# Mutating an antibody Fv against the core-binding domain of XerC

Target, the core-binding domain of the *Mycobacterium bovis* tyrosine recombinase XerC: MQAILDEFDEYLALQCGRSVHTRRAYLGDLRSLFAFLADRGSSLDALTLSVLRSWLAATAGAGAARTTLARRTSAVKAFTAWAV

Starting Fv: VH: QVQLVQSGGEVKKPGASVKVSCKASGYRFLLRYISWVRQAPGQGLEWMGWIFPGSGRTNYEQKFQGRVTMTTDTSTGTAYMELRSLTSDDTAVYYCAREMQFIFVISPAGALDVWGQGTTVTVSS VL: DIQLTQSPDSLAVSLGERATINCKSSQSLYDSDNDKELLAWYQQKPGQPPKLLIYWASTRASGVPDRFSGSGSGTDFTLTISSLQAEDVAVYYCQQSLGGIYTFGGGTKVDIK

Folding the sequences together gives this model.
Amino acid sequence: MQAILDEFDEYLALQCGRSVHTRRAYLGDLRSLFAFLADRGSSLDALTLSVLRSWLAATAGAGAARTTLARRTSAVKAFTAWAV
Amino acid sequence: QVQLVQSGGEVKKPGASVKVSCKASGYRFLLRYISWVRQAPGQGLEWMGWIFPGSGRTNYEQKFQGRVTMTTDTSTGTAYMELRSLTSDDTAVYYCAREMQFIFVISPAGALDVWGQGTTVTVSS
Amino acid sequence: DIQLTQSPDSLAVSLGERATINCKSSQSLYDSDNDKELLAWYQQKPGQPPKLLIYWASTRASGVPDRFSGSGSGTDFTLTISSLQAEDVAVYYCQQSLGGIYTFGGGTKVDIK
Repeated sequence: MQAILDEFDEYLALQCGRSVHTRRAYLGDLRSLFAFLADRGSSLDALTLSVLRSWLAATAGAGAARTTLARRTSAVKAFTAWAV
Repeated sequence: QVQLVQSGGEVKKPGASVKVSCKASGYRFLLRYISWVRQAPGQGLEWMGWIFPGSGRTNYEQKFQGRVTMTTDTSTGTAYMELRSLTSDDTAVYYCAREMQFIFVISPAGALDVWGQGTTVTVSS
Repeated sequence: DIQLTQSPDSLAVSLGERATINCKSSQSLYDSDNDKELLAWYQQKPGQPPKLLIYWASTRASGVPDRFSGSGSGTDFTLTISSLQAEDVAVYYCQQSLGGIYTFGGGTKVDIK
């Protein structure tokens, strides 16, 4: 997992030209998703649309703003699109 | 260019093991499932299992459980399939194949979009 | 395990005519976690690895000609070649991936009549 996140951070910086701010936020979002998966006895290899929706629902239930939900969606989109 | 390049053909005796390599290039090795599929002469395709290189997690078809081991070397981008206790029924062409990846989804969706050239394993008594 | 039955085993079709291949599953292939039918179609020519044609039952893979189409849902699926070309002579396989355990159909050989 750490190796994957390190590669993604490098990709965001070198190929996408993303700011330190955006990279830090996206990596934080992905670590939250990985922790959510781990709490369910899973890992990244089990990410489904159902898991994604559950994670975002839990984020909302904890009182996160709509802008945080949008950013988390964008982080996962960028991460999985990088994998495509 | 996305490529899967497999090791050369092998001739084995019954009871031996074979280890086939599959060198991946041109994509994010850690984030794509790799399946192994074999095809006996004149027969259809038979799925053996998959590995997710990012975690090392595997899932083997029941027929091969206990006889097959799938591994990866992430530093070289290479997948391996080892089949033990060979019999003549194991004579086949062995393929590695990469799964498609989709936005928002990592779980195995099973569409095999890039295939290696195949490795012929002949088990003769 | 999920079984896939292809029909027919072989098919001869005149050049330019429609070829239809069926794949029947012992169980529904609908994946509620991802909202997709987890069935794919492959073409294999002699001496070559299989080539992906269709995924998610009806989505054409990149670079696959428009004459190839997939349809169906649940347990019944169809691959159609709307106007058979000489280069379409091959064996065609369906494949399911529900639950992370994969199964191939027995194959359908397509020839020119």

The site combines an exposed target loop, S43 to T48, with a largely nonpolar helical surface that includes I4, L49, L52 and T73 to A83. CDR-H3 spans both, flanked by CDR-H1, CDR-H2 and CDR-L1. Numbering is sequential along each chain; antibody residues are marked heavy or light, and unmarked residues are the target's.

Every structure and binding outcome here is computed rather than measured. Each round mutates the best design so far, the incumbent, and is compared with it.

## Round 1: heavy L31→F/Q101→K/I106→F

Heavy L31, in CDR-H1, packs against I4, W82 and A83. In CDR-H3, heavy Q101 meets A83 and V84, while heavy I106 touches L44, D45, L47 and T80. The mutations yield a binder predicted to grip the target far less firmly than the incumbent. No reliable pose emerges; the aromatic rings may crowd spaces suited to aliphatic side chains.

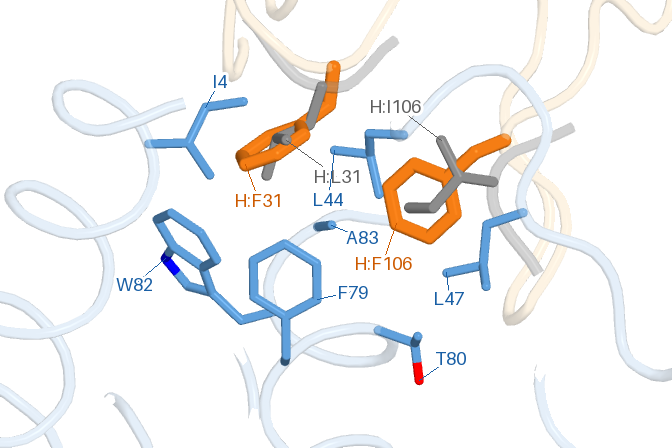
Heavy I106→F/L31→F near I4, L44, F79 and W82, with old side chains gray, new ones orange and target residues blue. Throughout, dashed lines are the polar contacts of just the one model drawn; the text goes by what most predictions agree on, which may be fewer bonds.

## Round 2: heavy F52→R/I103→Q/S107→Q

Heavy F52, in CDR-H2, rests on D45 and heavy I103 on A81, while heavy S107 touches A46 and hydrogen-bonds to the L47 backbone. On this prediction, the mutations would make binding much weaker. The variant cannot be placed confidently, perhaps because long polar side chains substitute poorly for nonpolar packing.

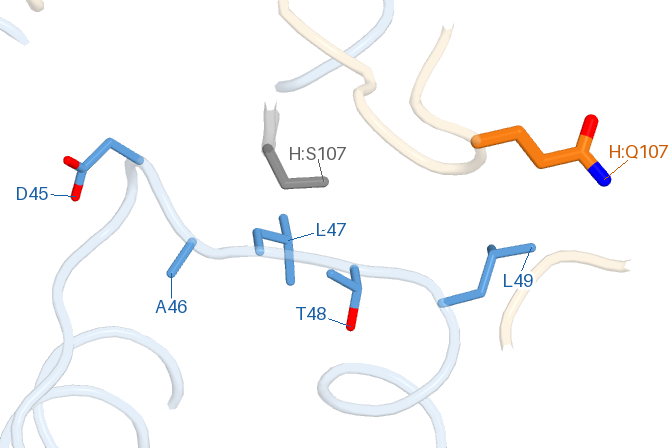
Heavy S107→Q, laid onto the incumbent's pose beside D45, A46 and L47.

## Round 3: heavy Y33→K/I103→E/F104→R

Heavy Y33 hydrogen-bonds to the D45 backbone, heavy I103 covers A81, and heavy F104 lies among L49, L52, T73, V76 and K77. The computed verdict is that this variant destabilizes binding. Heavy K33 forms a salt bridge with D45, but heavy E103 and R104 only graze T80 and V84. Charges probably suit this nonpolar patch poorly.

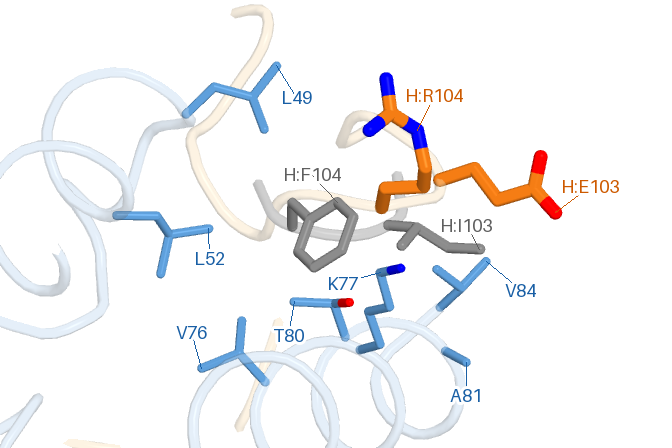
Heavy F104→R/I103→E with L49, L52, K77 and T80.

## Round 4: heavy L31→F/Y33→S/F52→Y

Heavy L31 contacts I4, W82 and A83, and heavy Y33 and F52 both lean on D45. Next to the incumbent, the variant is predicted to bind far worse. Its pose is unresolved, so crowding at heavy 31 and lost packing at heavy 33 remain conjectures.

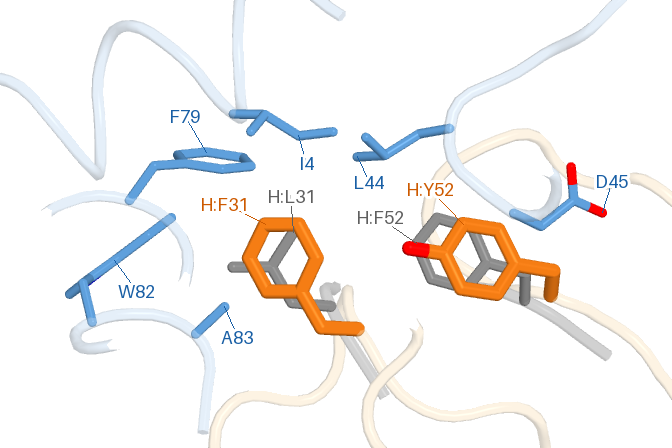
Heavy L31→F/F52→Y near I4, D45 and W82.

## Round 5: heavy R28→K/R57→V/S107→N

Heavy R28 packs on W82, heavy R57 bonds to S43 and pairs with D45, and heavy S107 lies along A46 and L47. The predicted effect on binding is unfavorable. Heavy K28 adds A83, and heavy N107 keeps only the main-chain bond to L47. Heavy V57 still touches D45 but cannot form a salt bridge, a plausible cost.

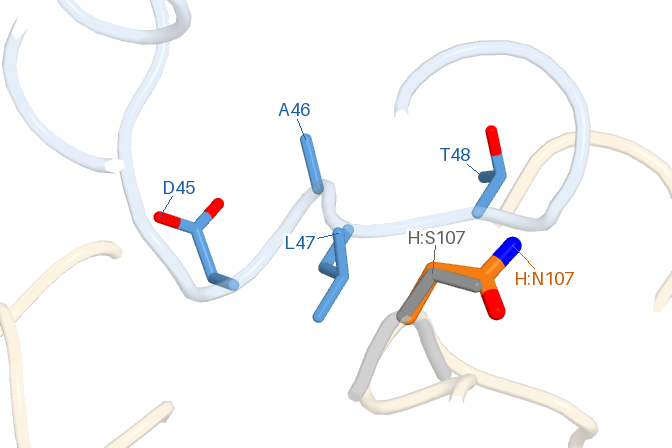
Heavy S107→N beside D45, A46, L47 and T48.

## Round 6: heavy L31→I/I106→L, light D33→E

Heavy L31 touches I4, W82 and A83, heavy I106 touches L44, D45, L47 and T80, and light D33, in CDR-L1, meets T48 and S50. The resulting binder is expected to grip the target more firmly, and becomes the incumbent. Both new heavy residues reach F79, while the longer light E33 adds hydrogen bonds to T48, S50 and the L49 backbone. Either the packing or the bonding could account for the gain.

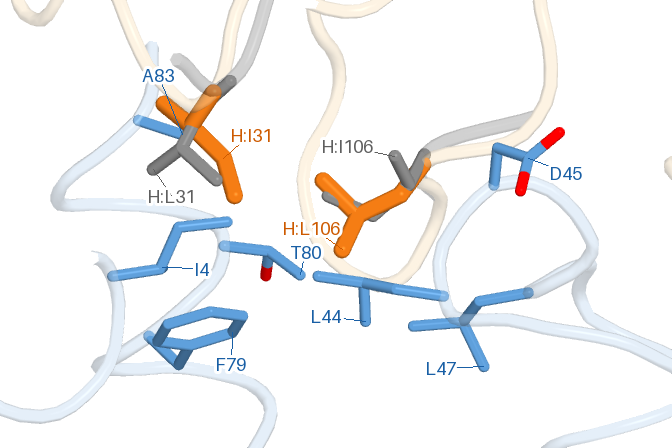
Heavy I106→L/L31→I around I4, L44, L47 and F79.

## Round 7: heavy I103→E/L106→I, light E33→D

Heavy I103 now packs on K77 and A81, heavy L106 reaches F79, and light E33 bonds along T48 to S50. By this prediction, binding would be much weaker. Heavy E103 loses A81 and forms no salt bridge with K77, while the two reversions surrender F79 and the added hydrogen bonds. An uncompensated charge at heavy 103 may contribute.

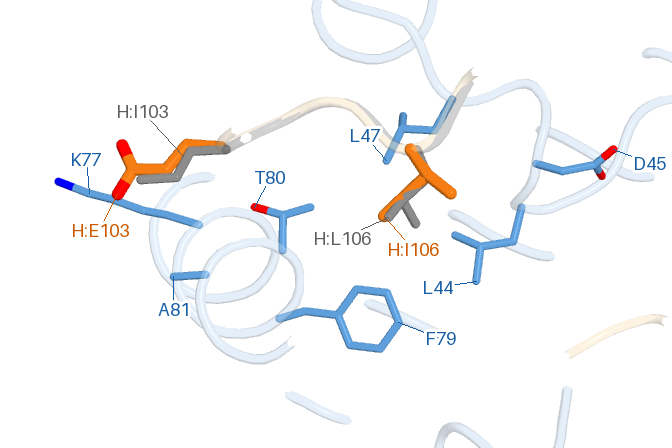
Heavy L106→I/I103→E with L47, K77, F79 and A81.

## Round 8: heavy G54→M/F102→H/I103→N

Heavy G54 hardly reaches M1 and I4, heavy F102 brushes T80 and V84, and heavy I103 rests on K77 and A81. The variant is computed to be strongly destabilizing for binding. No dependable pose results, though a polar residue at heavy 103 is again a suspect.

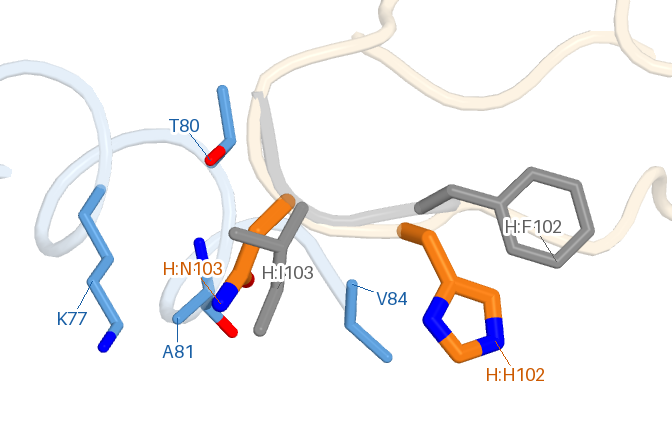
Heavy I103→N/F102→H near K77, T80, A81 and V84.

## Round 9: heavy R28→Y/I31→W/Y33→N, light E33→I

Heavy R28 contacts W82, heavy I31 sits against I4, F79 and A83, and heavy Y33 and light E33 bond to D45 and T48 to S50, respectively. Against the incumbent, predicted binding is far worse. The placement is uncertain; tryptophan may be too large, and isoleucine offers no side-chain hydrogen bonds.

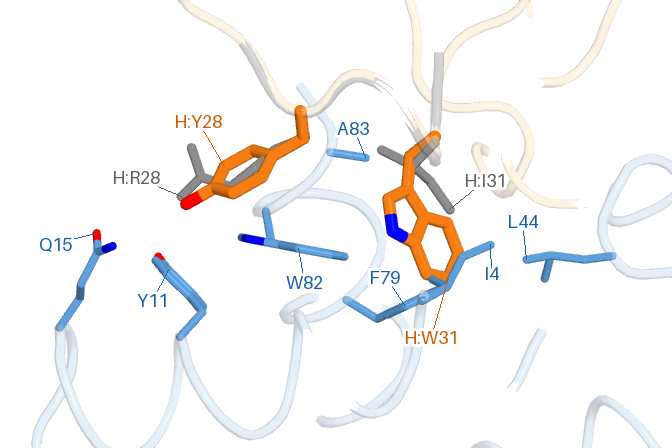
Heavy I31→W/R28→Y, laid onto the incumbent's pose near I4, F79 and W82.

## Round 10: heavy R28→K/F52→V, light E33→T

Heavy R28 lies on W82, heavy F52 now on L44, and light E33 along T48 to S50. The computed call on binding is strongly unfavorable. There is no trustworthy pose to interpret, but each replacement is smaller and might fall short of its partner.

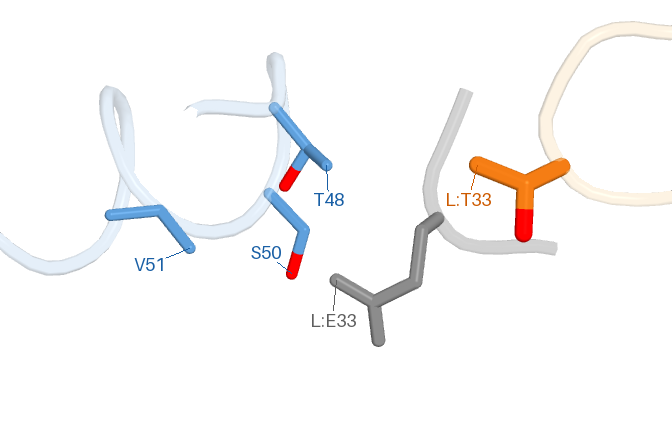
Light E33→T beside T48, S50 and V51.

## Round 11: heavy L30→I/I103→V/P108→A

Heavy L30 packs on A3 and I4, heavy I103 on K77 and A81, and heavy P108 skims D45. These mutations give a binder predicted to hold the target far less firmly. All three positions keep their partners, and although light E33 loses its backbone bond to L49, the contacts do not explain so large a decline. Removing proline might loosen CDR-H3.

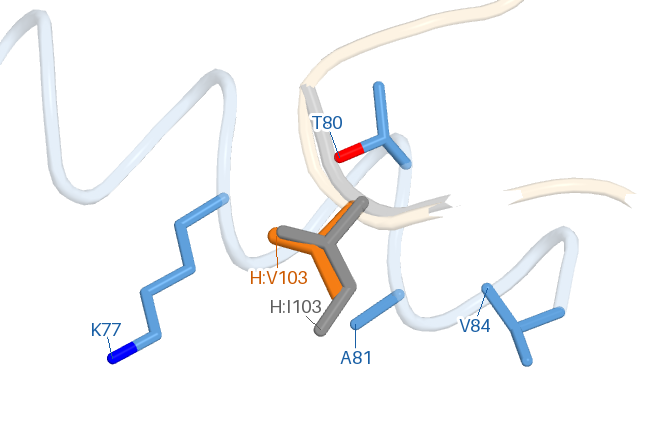
Heavy I103→V with K77, T80, A81 and V84.

## Round 12: heavy L30→F/R57→Y/S107→K

Heavy L30 touches A3 and I4, heavy R57 engages S43 and D45, and heavy S107 pairs its backbone with L47. As modelled, the mutations would weaken binding greatly. No convincing pose is found. As in round 5, removing the charge opposite D45 and enlarging heavy 107 are both possible causes.

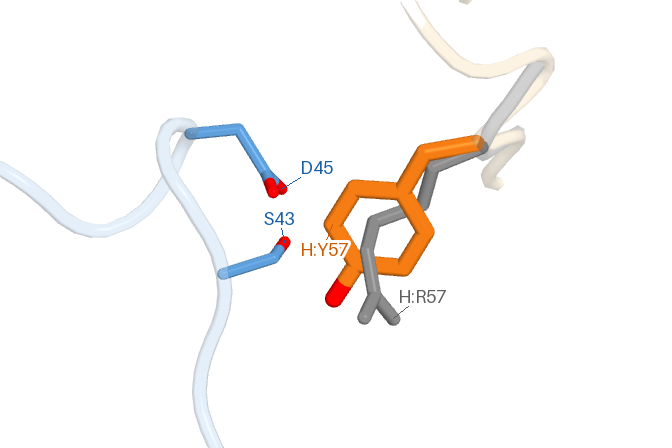
Heavy R57→Y, laid onto the incumbent's pose beside S43 and D45.

## Round 13: heavy I31→L/G54→L, light E33→D

Heavy I31 contacts I4, F79 and A83, heavy G54 scarcely meets the target, and light E33 bonds along T48 to S50. The predicted verdict is stabilizing for binding, making this variant the incumbent. Heavy L54 packs on I4 and L44, while heavy L31 settles on W82 and A83. Light D33 makes fewer hydrogen bonds, and heavy L30 loses A3 and I4. Since the other mutations restore starting residues, filling the space beside glycine is a plausible, though not isolated, benefit.

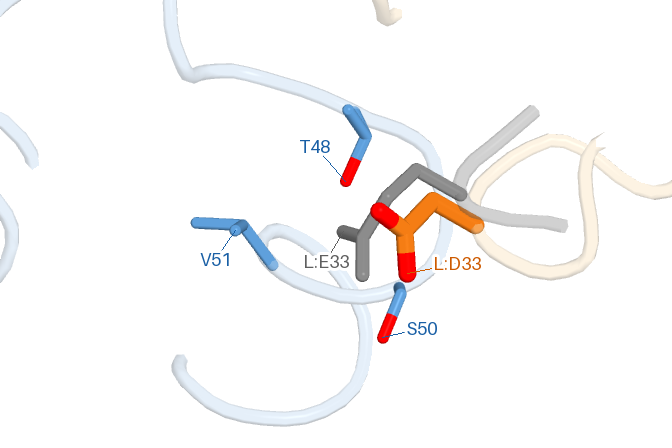
Light E33→D next to T48, S50 and V51.

## Round 14: heavy L54→G/I103→E/L106→I, light T59→N

Heavy L54 covers I4 and L44, heavy I103 covers K77 and A81, and heavy L106 reaches F79; light T59, in CDR-L2, has no stable contact. Relative to the incumbent, the variant is expected to bind far worse. Heavy G54 loses its contacts, heavy E103 loses A81, heavy I106 trades F79 for D45, and light N59 stays clear. Reduced nonpolar packing is the likely explanation.

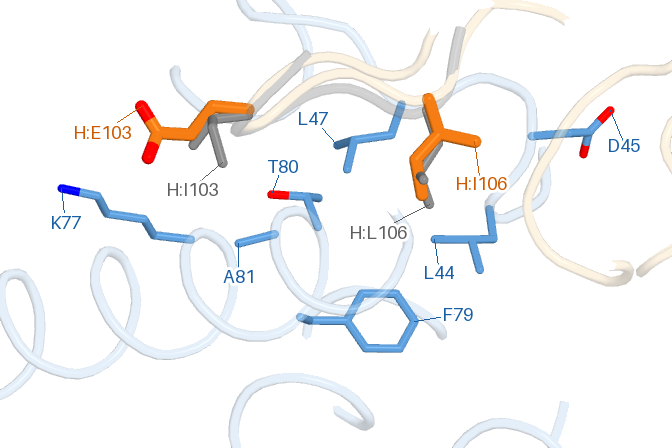
Heavy L106→I/I103→E near D45, K77, F79 and A81.

## Round 15: heavy F102→Y/V105→D, light N34→S

Heavy F102 just reaches T80, heavy V105 packs on T48 and L49, and light N34 touches T48 and bonds to the L49 backbone. The prediction for binding is highly unfavorable. The pose is indeterminate, but aspartate against L49 could be costly to desolvate.

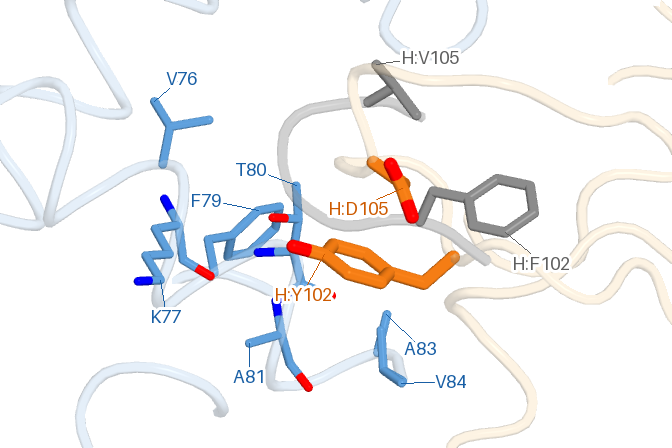
Heavy F102→Y/V105→D, laid onto the incumbent's pose near K77, T80 and V84.

## Round 16: heavy S55→N/E99→I/L106→I, light E37→D

Heavy S55, heavy E99 and light E37 make no lasting target contact, whereas heavy L106 packs on L44, L47, F79 and T80. The mutations yield a binder with a firmer predicted grip, which becomes the incumbent. Heavy N55 hydrogen-bonds to S43, heavy R28 gains a salt bridge with E7, and heavy L30 and L31 regain I4. These gains may outweigh heavy I106 giving up F79 and T80 and heavy Q101 leaving A83 and V84. Heavy I99 and light D37 remain off the target, so any contribution is presumably indirect.

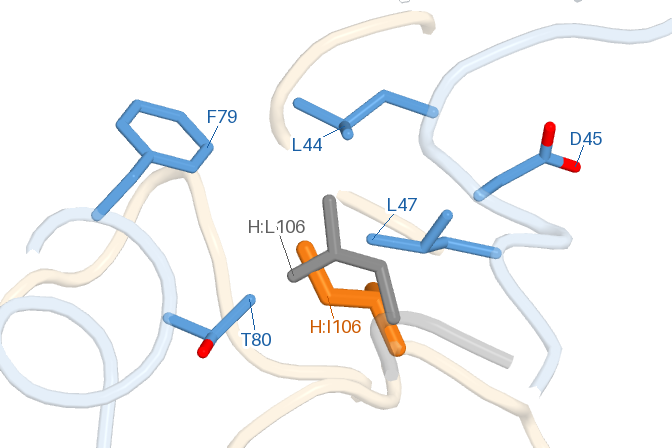
Heavy L106→I with L44, D45, L47, F79 and T80.

## Round 17: heavy L31→F/I103→P/I106→F

Heavy L31 packs on I4, F79, W82 and A83, heavy I103 on K77 and A81, and heavy I106 on L44, D45 and L47. On this prediction, binding would be much weaker. Both phenylalanines touch more of the target, yet heavy P103 leaves K77 and A81 and only skirts T80. Proline may distort the loop, or the rings may crowd each other around L44 and F79.

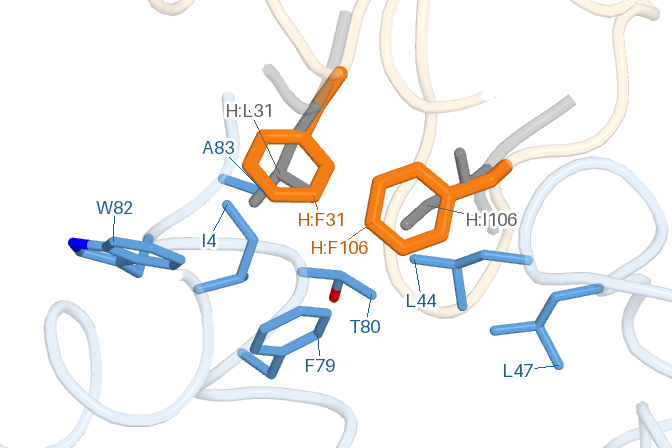
Heavy L31→F/I106→F around I4, L44, F79 and A83.

## The resulting design

The best design comes from round 16: VH: QVQLVQSGGEVKKPGASVKVSCKASGYRFLLRYISWVRQAPGQGLEWMGWIFPLNGRTNYEQKFQGRVTMTTDTSTGTAYMELRSLTSDDTAVYYCARIMQFIFVISPAGALDVWGQGTTVTVSS VL: DIQLTQSPDSLAVSLGERATINCKSSQSLYDSDNDKDLLAWYQQKPGQPPKLLIYWASTRASGVPDRFSGSGSGTDFTLTISSLQAEDVAVYYCQQSLGGIYTFGGGTKVDIK

It differs from the start by heavy G54→L/S55→N/E99→I and light E37→D. It is predicted to bind far better, with a confidently modelled interface.

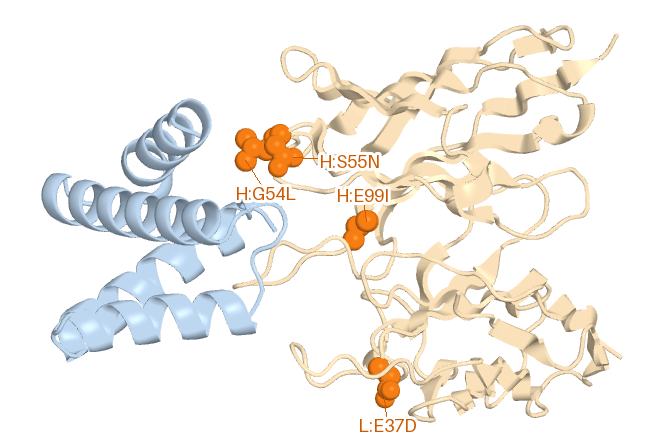
The final complex, with the target pale blue, the binder pale orange and side chains that differ from the start as orange spheres.

## What the target wants from a binder

Because the mutations come in groups, individual preferences are inferences. The predictions favor a hydrophobic CDR-H3: heavy I103 on K77 and A81, heavy F104 against L52, T73 and K77, heavy V105 on L49, and isoleucine or leucine at heavy 106, its backbone bonded to L47. Around I4 they favor leucine at heavy 30 and 54, and leucine or isoleucine at heavy 31.

At the edges, they favor heavy R57, Y33 and F52 around D45, heavy N55 at S43, heavy R28 near E7, and aspartate or glutamate at light 33 beside T48 to S50.

They argue against aromatics at heavy 31 and 106, charges at heavy 103 to 105, larger residues at heavy 107, and removal of heavy R57. Heavy I103 is best left alone, since every variant replacing it, even with valine, is predicted to bind worse.